# Tuning a Minibinder Against a Serine Aminopeptidase S33 Domain

A serine set within a Gly-X-Ser-X-Gly motif is the most distinctive residue of this site. It belongs to the target, a serine aminopeptidase S33 domain-containing protein, against which a 63-residue minibinder was mutated. All structures and binding effects described here were computed, and none was measured.

Target sequence: MEEQENLLTETEIHYWGKTPEEEYYKQQGIRGSHSLYTSPRGLCLFTRSWLPISAAPPRGVICMVHGYGNDISWTFQSTAIFLAQKGFACYAIDIEAHGRSQGLKAYVPNVDLVIQDCVSFFNFIKQDPEFHGLPSFLYGESMGGAICLLIHLSNPRGFDGAILVAPMCKISENMKPRWPIPEILSFVAKFFPTLPIVPTADVLSKSIKVEEKKKIGLMNPMRYSGKPRLGTVVELVRVTDYLSKRLSDISIPFIVLHGSADVVTDPNVSRALYEEAKSKDKTIKIYDGMMHSLLFGETDENIEIVRGDILSWLNDRCQGN

Starting binder: MEFRAEVDGKIYETEEDYFRYILENYGDVDEIGVDYSDPPTREAAKFLRKLFKKNNLIFIIKL

Folding the sequences together gives this model.
């Protein structure tokens, strides 16, 4: 177990460079680890934890979901490391077909099963006696934000709050396909679901403001660089449309964070979430001039602002810890 | 205890072999899972490319 896992992690380049993962976590003052989780449907899913180094109990548990085409082992974990440094126990999962988890690369034909995987893993984590009595939070970026909202809708009392970073919870009207295009795509997807044929913009270059950081993003060995698969796009359209009609059912306390210059996910989607959700505790942050990658691709000064807002929001909900 | 994973029709009985396969075959790899030698697959791809172009459909979900 340890030899095989260490060999894989120690031979890889990381977003921070060539420092071995274990040494980097020590330098960052956290306890990092990874493991495999077998989901209820039998998928082998890769997971990570980032824990405070202190012997004191964590301030809370943060259950994290990455976006489409991404993984938990590249730049996504920079936020988890930060939160662990601030006393939070962070857990994340590579969803089906992403990163080091089982599946055909970037093929997600059924998001409801992904939600089942995530709920199963997060409930397993929260049952640890170490976390008993602690507040628990969802954290999601882009598609992961949509997944977190869907997790909440399936179990409205399961979490104490959600942190939503540029969530994909509605499709903008000018990007929404008109009848009968969705029905044609759905029909063709029944026979050719894995075709990586759907045109997409250069999302990486449009997401990341700092040029040097774009290079780091391109170096991710688990990055899916192909066109989205037909079946995945059909499913994401279905799920996003479903979620957009259920925004008024959202009751979880949340903070939603979005850059005003984000051309990957329209910031008006976050405004719609904020306006329509019935949550009594809801916060929105629209950052003037910031782009899609709020927590990696922005300038370091901007990242500090965004991180500060997330931490302040958590502090207010973890008082007394 | 007993590791077992199935991907792309192959069964892997050790974590090392599974992760090595994932890194070698899914790290920045395109077009996996499609057989373009299959004529119906090629015609579907042609139809879809034309459909997307004619309707200016661009899906933005990467990252």
């Amino acid at each position: 177990m340890e030899e095989q896992e260490n060999l894989l992690t120690e031979t890889e380049i990381h977003y921070w460079g060539k420092t071995p993962e274990e040494e980097y976590y020590k330098q960052q003052g956290i306890r990092g680890s990874h493991s495999l989780y077998t989901s209820p449907r039998g998928l082998c899913l890769f997971t990570r934890s980032w824990l405070p180094i202190s012997a004191a109990p964590p301030r809370g548990v943060i259950c994290m979901v990455h976006g489409y085409g991404n993984d938990i082992s590249w730049t996504f974990q920079s936020t988890a490391i930060f939160l662990a440094q601030k006393g939070f126990a962070c857990y994340a999962i590579d969803i089906e077909a992403h990163g080091r988890s089982q599946g055909l690369k970037a093929y997600v034909p059924n998001v409801d099963l992904v939600i089942q995987d995530c709920v199963s893993f997060f409930n397993f984590i929260k049952q640890d006696p170490e976390f008993h009595g602690l507040p628990s939070f969802l954290y999601g970026e882009s598609m992961g934000g949509a997944i977190c909202l869907l997790i909440h809708l399936s179990n409205p009392r399961g979490f104490d709050g959600a942190i939503l970073v540029a969530p994909m919870c509605k499709i903008s009207e000018n990007m929404k396909p008109r009848w009968p295009i969705p029905e044609i795509l759905s029909f063709v997807a029944k026979f050719f679901p894995t075709l990586p044929i759907v045109p997409t913009a250069d999302v990486l270059s449009k997401s990341i403001k700092v040029e040097e950081k774009k290079k780091i993003g391109l170096m991710n060995p688990m990055r899916y660089s192909g066109k989205p698969r037909l079946g995945t796009v059909v499913e994401l359209v279905r799920v996003t449309d479903y979620l957009s009609k259920r925004l008024s059912d959202i009751s979880i306390p949340f903070i939603v964070l979005h850059g005003s210059a984000d051309v990957v996910t329209d910031p008006n989607v976050s405004r719609a979430l904020y306006e329509e959700a019935k949550s009594k505790d809801k916060t929105i942050k629209i950052y003037d001039g910031m782009m899609h990658s709020l927590l990696f691709g922005e300038t370091d000064e901007n990242i500090e602002i965004v991180r500060g807002d997330i931490l302040s929001w958590l502090n207010d909900r973890c008082q007394g810890n | 205890m007993e590791f077992r994973a199935e991907v792309d029709g192959k069964i892997y009985e050790t974590e090392e072999d599974y992760f090595r396969y994932i890194l070698e075959n899914y790290g920045d790899v395109d077009e996996i899972g499609v057989d373009y030698s299959d004529p119906p697959t090629r015609e579907a791809a042609k139809f879809l490319r034309k459909l997307f172009k004619k309707n200016n459909l661009i899906f933005i979900i990467k990252l």

The starting design had no reliably predicted pose on the target. Each trial mutated the best design so far and was compared with it.

## Trial 1: Ile32Lys/Leu63Ile

With Ile32Lys/Leu63Ile, the binder's predicted affinity stayed about where it was. One mutation added a charge to a loop, and the other reshaped the C-terminal side chain. Neither design docked reliably, so contacts offered no explanation, and the starting design was retained.

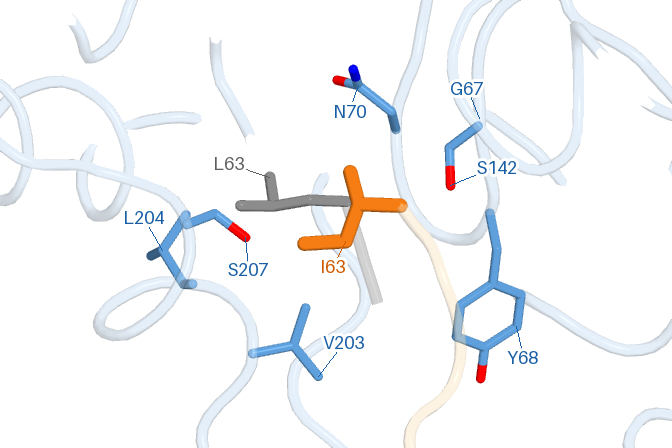
Leu63Ile near target Tyr68, Val203 and Leu204, with the old side chain gray, the new one orange and target residues blue. Only one of the repeated predictions is pictured each time, with dashes for its possible hydrogen bonds; only those that persist from model to model count as bonds in the text.

## Trial 2: Glu6Asn/Asn55Pro

In the model, Glu6Asn/Asn55Pro made the binder less sticky toward the target and was discarded. Glu6 lay in the first strand and Asn55 in the second helix. Proline lacks a backbone NH and may have disturbed that helix, but there was no dependable pose in which to examine either mutation.

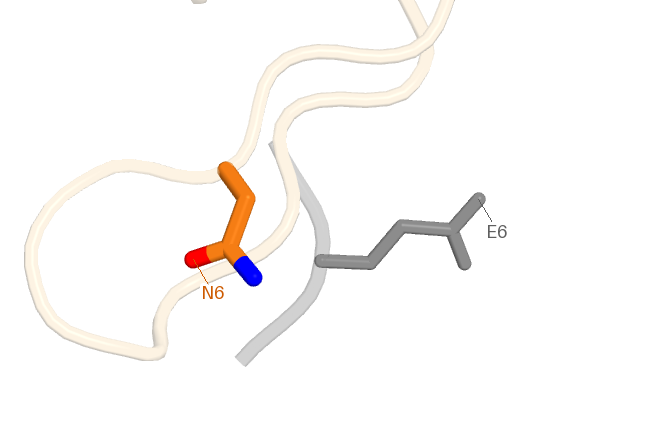
Glu6Asn, with the old binder laid onto the new pose and no target residue close enough to draw.

## Trial 3: Ile60Phe

In silico, the Ile60Phe variant's affinity was on par with that of the best design so far. Placing an aromatic ring in the C-terminal loop left the pose unresolved, and Ile60 was kept.

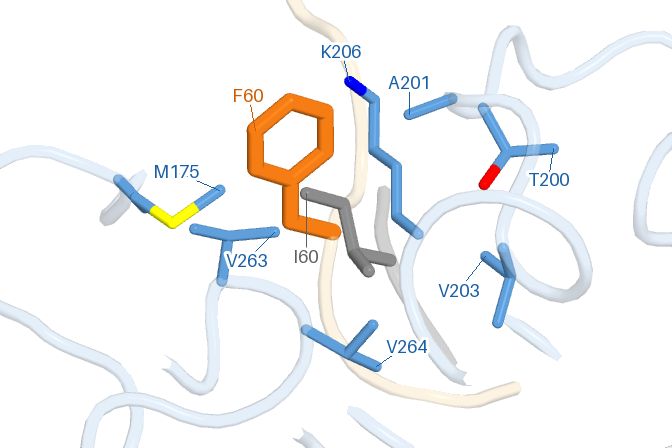
Ile60Phe near target Met175, Ala201 and Val264.

## Trial 4: Thr41Phe

The Thr41Phe variant was expected to bind about equally well. The second helix gained a large hydrophobic side chain, but the binder still found no convincing position. The starting design stood.

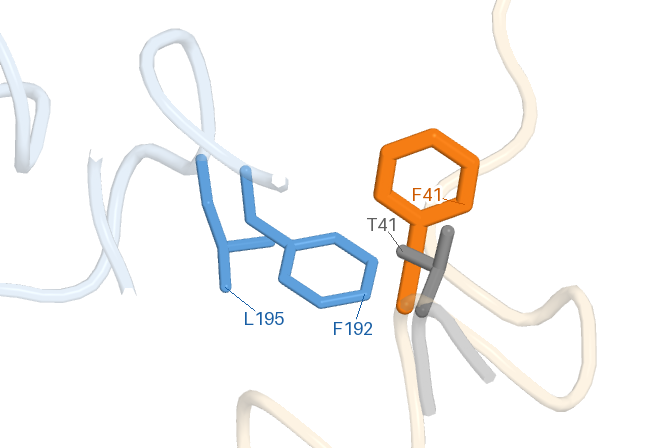
Thr41Phe beside target Phe192 and Leu195.

## Trial 5: Asp30Pro

When Asp30Pro was modeled, the complex was stabilized, and a credible pose emerged. The new loop proline packed against target Pro196, Tyr224 and Gly226, while its backbone hydrogen-bonded to Arg229. Its nonpolar ring probably suited this surface better than a carboxylate, and it may also have stiffened the loop in a useful shape. The variant became the best design so far.

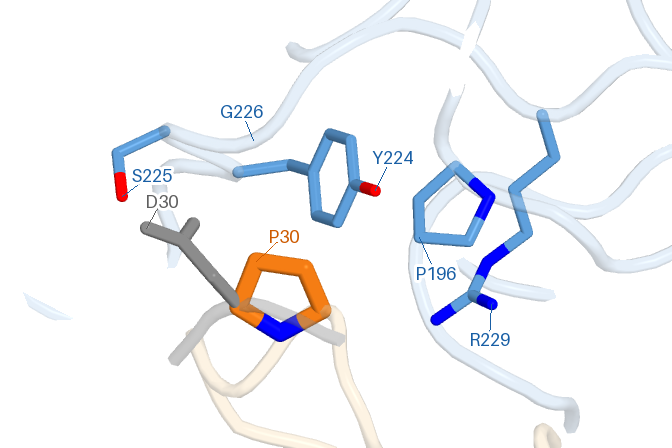
Asp30Pro among target Pro196, Tyr224, Gly226 and Arg229.

## Trial 6: Glu6Ala/Leu48Val

With Glu6Ala/Leu48Val, predicted affinity fell sharply, and the pose became unreliable. Glu6 had only grazed target Cys44, whereas Leu48, in the second helix, had packed against target Val188 and Ile197. Valine is shorter and less comfortable in a helix, making it the likelier cause, although the mutations were not tested separately. Both were dropped.

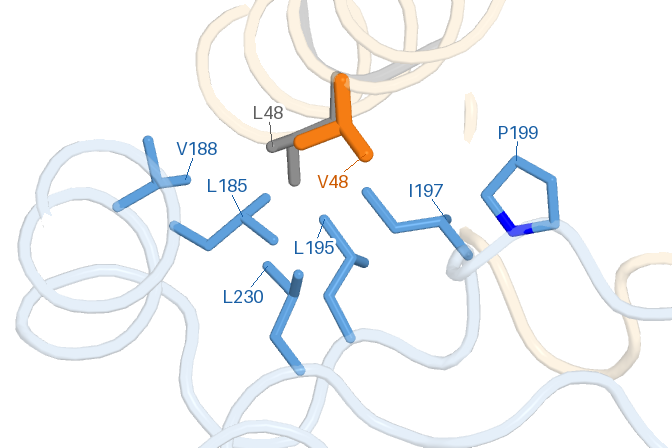
Leu48Val near target Val188 and Ile197.

## Trial 7: Thr41Arg

Thr41Arg left the modeled binder less sticky toward the target and was set aside. Thr41 had rested against target Phe192, but with arginine no trustworthy pose remained. A long, charged side chain was presumably a poor match for this hydrophobic patch. The earlier tolerance of phenylalanine here said little, because that binder had not docked reliably.

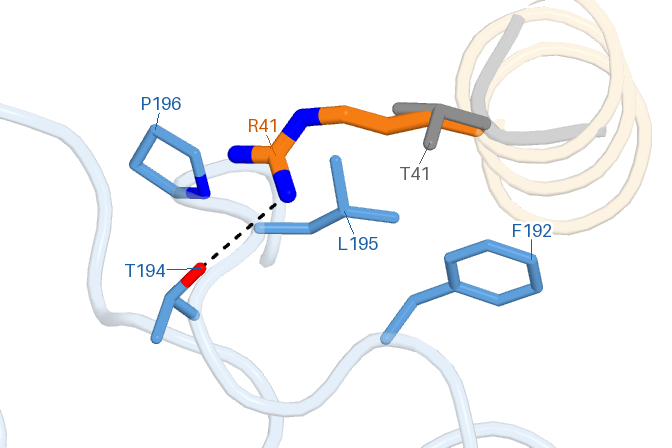
Thr41Arg beside target Phe192 and Leu195.

## Trial 8: Asn55Ser/Lys62Asn

The computed affinity of Asn55Ser/Lys62Asn declined relative to the best design so far. Asn55 had brushed target Ile181, and Lys62, near the C-terminus, had packed against target Val264. The shorter polar replacements may have covered these nonpolar residues less well, but the pose became too uncertain to tell. Neither was kept.

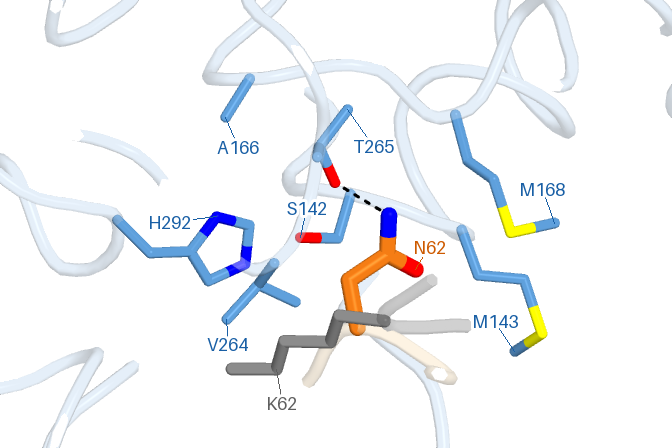
Lys62Asn near target Ser142, Val264 and His292.

## Trial 9: Ala45Thr

The Ala45Thr variant was predicted to bind worse and was rejected. Like the alanine, the threonine made only glancing contact with target Leu195 and Ile197, yet the pose shifted. Binder Asp8 gained a salt bridge to target Lys206, and binder Glu15 traded its hydrogen bond to target His34 for contacts with Ser172 and Asn174. Binder Phe3 and Val7 lost their packing on target Leu36 and Gln102. A branched side chain in the second helix may have unsettled the fit, and the new polar contacts apparently did not compensate.

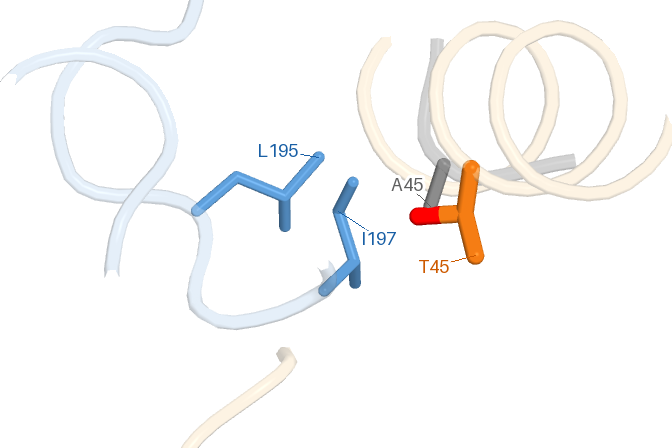
Ala45Thr next to target Leu195 and Ile197.

## Trial 10: Glu2Lys/Lys62Ala

Modeling Glu2Lys/Lys62Ala gave a more stable complex, and both mutations were carried forward. Position 2 had no lasting target contact before or after. Ala62 preserved the packing on target Val264, added packing on His292 and hydrogen-bonded through its backbone to Ser142, the motif serine. Elsewhere, binder Ile60 gained contact with target Ala201, while binder Arg49 lost contact with target Ile197.

A small nonpolar side chain may have let the tail settle against the serine more easily than lysine or asparagine could. However, the charge reversal at position 2 might also have contributed.

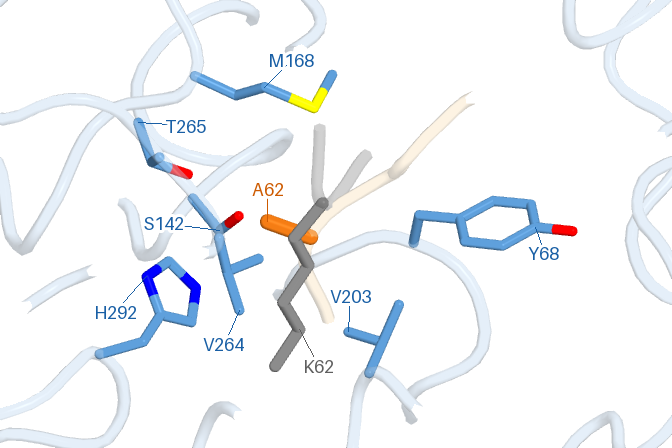
Lys62Ala among target Ser142, Val264 and His292.

## Trial 11: Phe19Tyr/Ile32Lys

With Phe19Tyr/Ile32Lys, computed affinity fell, and the pair was discarded. Phe19, in the first helix, had packed against target Phe46 and Arg100, but tyrosine held no stable contact. Ile32 had packed on target Leu104 and made a backbone hydrogen bond to Arg229, whereas lysine merely skimmed Pro196. Binder Phe3, Val7 and Glu15 also lost contacts. The tyrosine hydroxyl may have been hard to accommodate, although this trial could not apportion the loss.

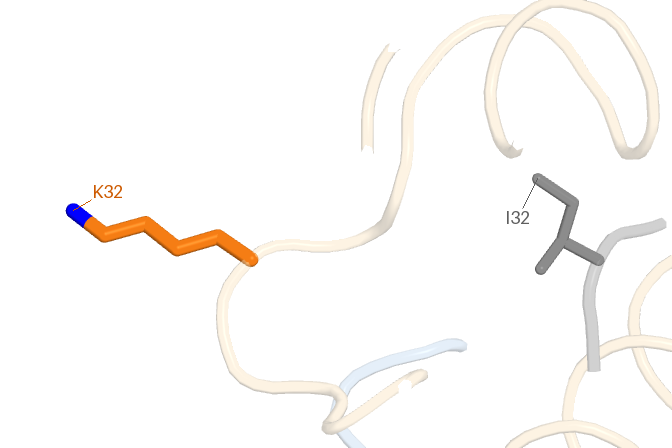
Ile32Lys, with the old binder laid onto the new pose and no target residue within drawing range.

## Trial 12: Ala44Asn

Ala44Asn was predicted to make the binder far less sticky toward the target. Ala44 had packed from the second helix against target Phe192, and with asparagine the binder no longer docked reliably. A larger, polar side chain probably fitted poorly against the aromatic ring, and asparagine also favors helices less than alanine does. Ala44 was retained.

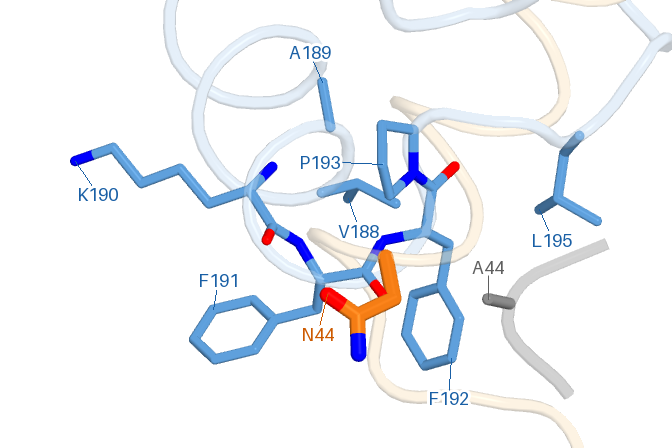
Ala44Asn near target Val188, Phe192 and Leu195, with the variant laid onto the earlier design's pose.

## Trial 13: Val29Asp/Ile32Lys

In silico, the affinity of Val29Asp/Ile32Lys improved greatly, and the variant became the best design so far. Val29 had scarcely reached target Arg229, but Asp29 hydrogen-bonded to it through the backbone. Lys32 preserved isoleucine's packing on target Leu104 and its backbone hydrogen bond to Arg229.

A negative charge near the arginine could have helped, although no salt bridge was seen. Because Ile32Lys had brought no gain with its partners in trials 1 and 11, its effect seemed to depend on the surrounding sequence.

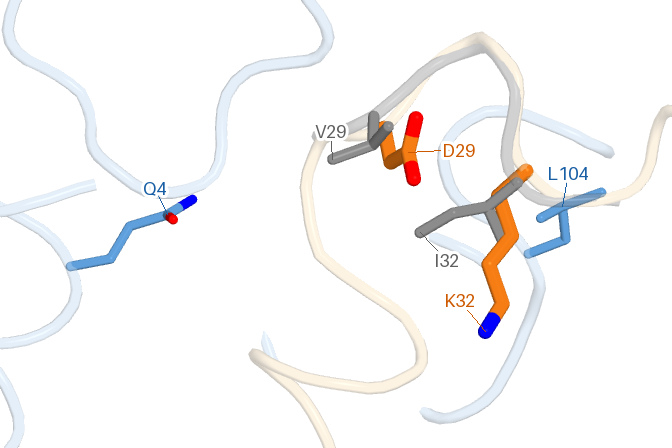
Val29Asp/Ile32Lys, shown with target Gln4 and Leu104.

## Trial 14: Ile22Lys/Ile58Val

The Ile22Lys/Ile58Val variant was expected to bind much worse and was not kept. In the first helix, Lys22 maintained packing on target Arg100 and added a hydrogen bond to the backbone of Ser101, but it brought like charges together. In the tail, Ile58 had packed on target Asn174, Pro199 and Thr200 and formed backbone hydrogen bonds with Asn174. Valine retained only the Thr200 contact.

Binder Phe19 gained packing on target His34, while binder Asp8, Glu15 and Tyr26 lost contacts. Charge repulsion, a loosened tail or both could explain the decline.

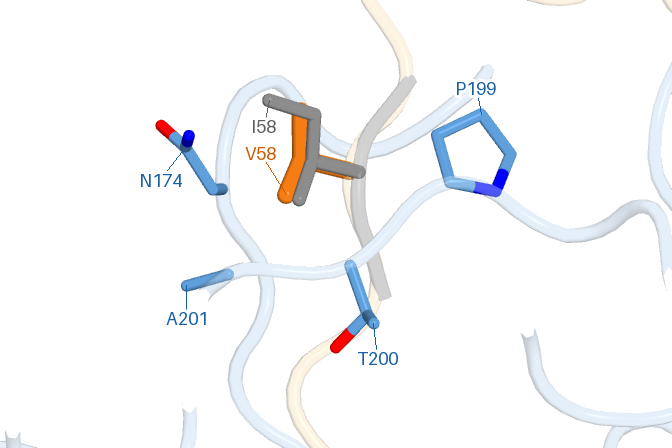
Ile58Val beside target Asn174, Pro199 and Thr200.

## Trial 15: Lys32Ile

When the reversion Lys32Ile was modeled, the complex was strongly destabilized, so lysine stayed. The contacts at position 32 did not explain this, since both residues packed on target Leu104 and bonded to Arg229 through the backbone. Elsewhere, binder Asp28 lost packing on target Ser225, and Asp29 and Ala62 lost their backbone hydrogen bonds to target Arg229 and Ser142. New packing by binder Val34, Phe47 and Ile60 did not offset the loss.

This single mutation showed that Lys32 mattered when Asp29 was present, perhaps by supporting the loop's conformation.

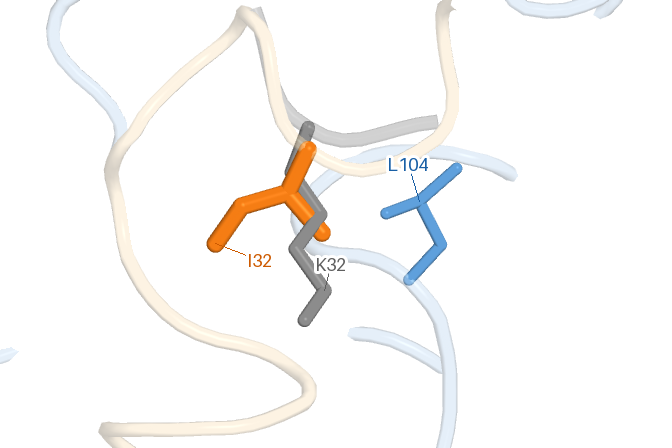
Lys32Ile next to target Leu104.

## Trial 16: Leu48Gln/Leu63Phe

With Leu48Gln/Leu63Phe, predicted affinity dropped steeply, and both mutations were rejected. Gln48 still touched target Val188 and Ile197, but placed a polar amide against hydrocarbon side chains. Phe63 kept the backbone hydrogen bonds to target Ser142 and His292 and the packing on Tyr68 and Val203, but lost Leu204. Binder Asp29, Leu57 and Ile60 also lost contacts. Either the amide or the bulkier ring could have been responsible.

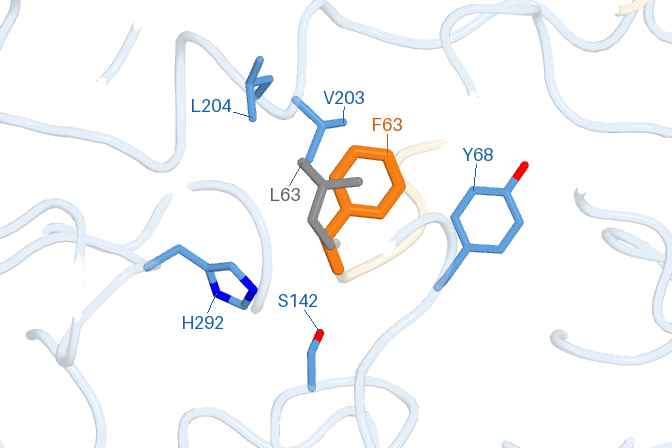
Leu63Phe among target Tyr68, Ser142, Val203, Leu204 and His292.

## The resulting design

The best design overall came from trial 13 and carried Glu2Lys/Val29Asp/Asp30Pro/Ile32Lys/Lys62Ala. It had a confidently modeled interface and was predicted to bind far better than the starting design.

Final binder: MKFRAEVDGKIYETEEDYFRYILENYGDDPEKGVDYSDPPTREAAKFLRKLFKKNNLIFIIAL

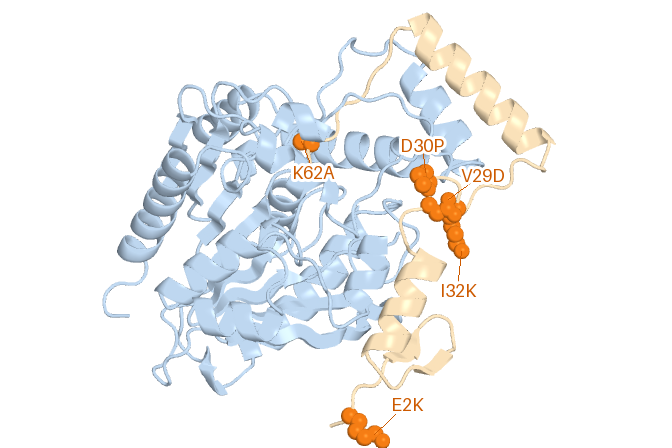
The whole final complex, with the target pale blue, the binder pale orange and side chains that differ from the start as orange spheres.

## What this target wants from a binder

The predictions favored a binder loop whose backbone engaged target Arg229, with proline at position 30 and aspartate at 29 paired with lysine at 32. Pro30 and Lys32 had the clearest support, since each was tested by a single mutation.

Along the second helix, they favored nonpolar packing on the target surface formed by Val188, Phe192, Leu195 and Ile197. Compact residues suited binder positions 41, 44 and 45, and leucine suited 48. Arginine at 41, asparagine at 44 and threonine at 45 were each disfavored. In the first helix, the models preferred hydrophobic Phe19 and Ile22 against target Arg100, although their replacements were tested only in pairs.

The favored tail combined hydrophobic packing from Ile58 through Leu63 with backbone hydrogen bonds, and a small Ala62 lay against target Ser142 and His292. Paired mutations also cautioned against shortening Ile58, enlarging Leu63, or making Leu48 shorter or polar. Above all, the predictions argued against gaining a polar contact at the cost of established packing.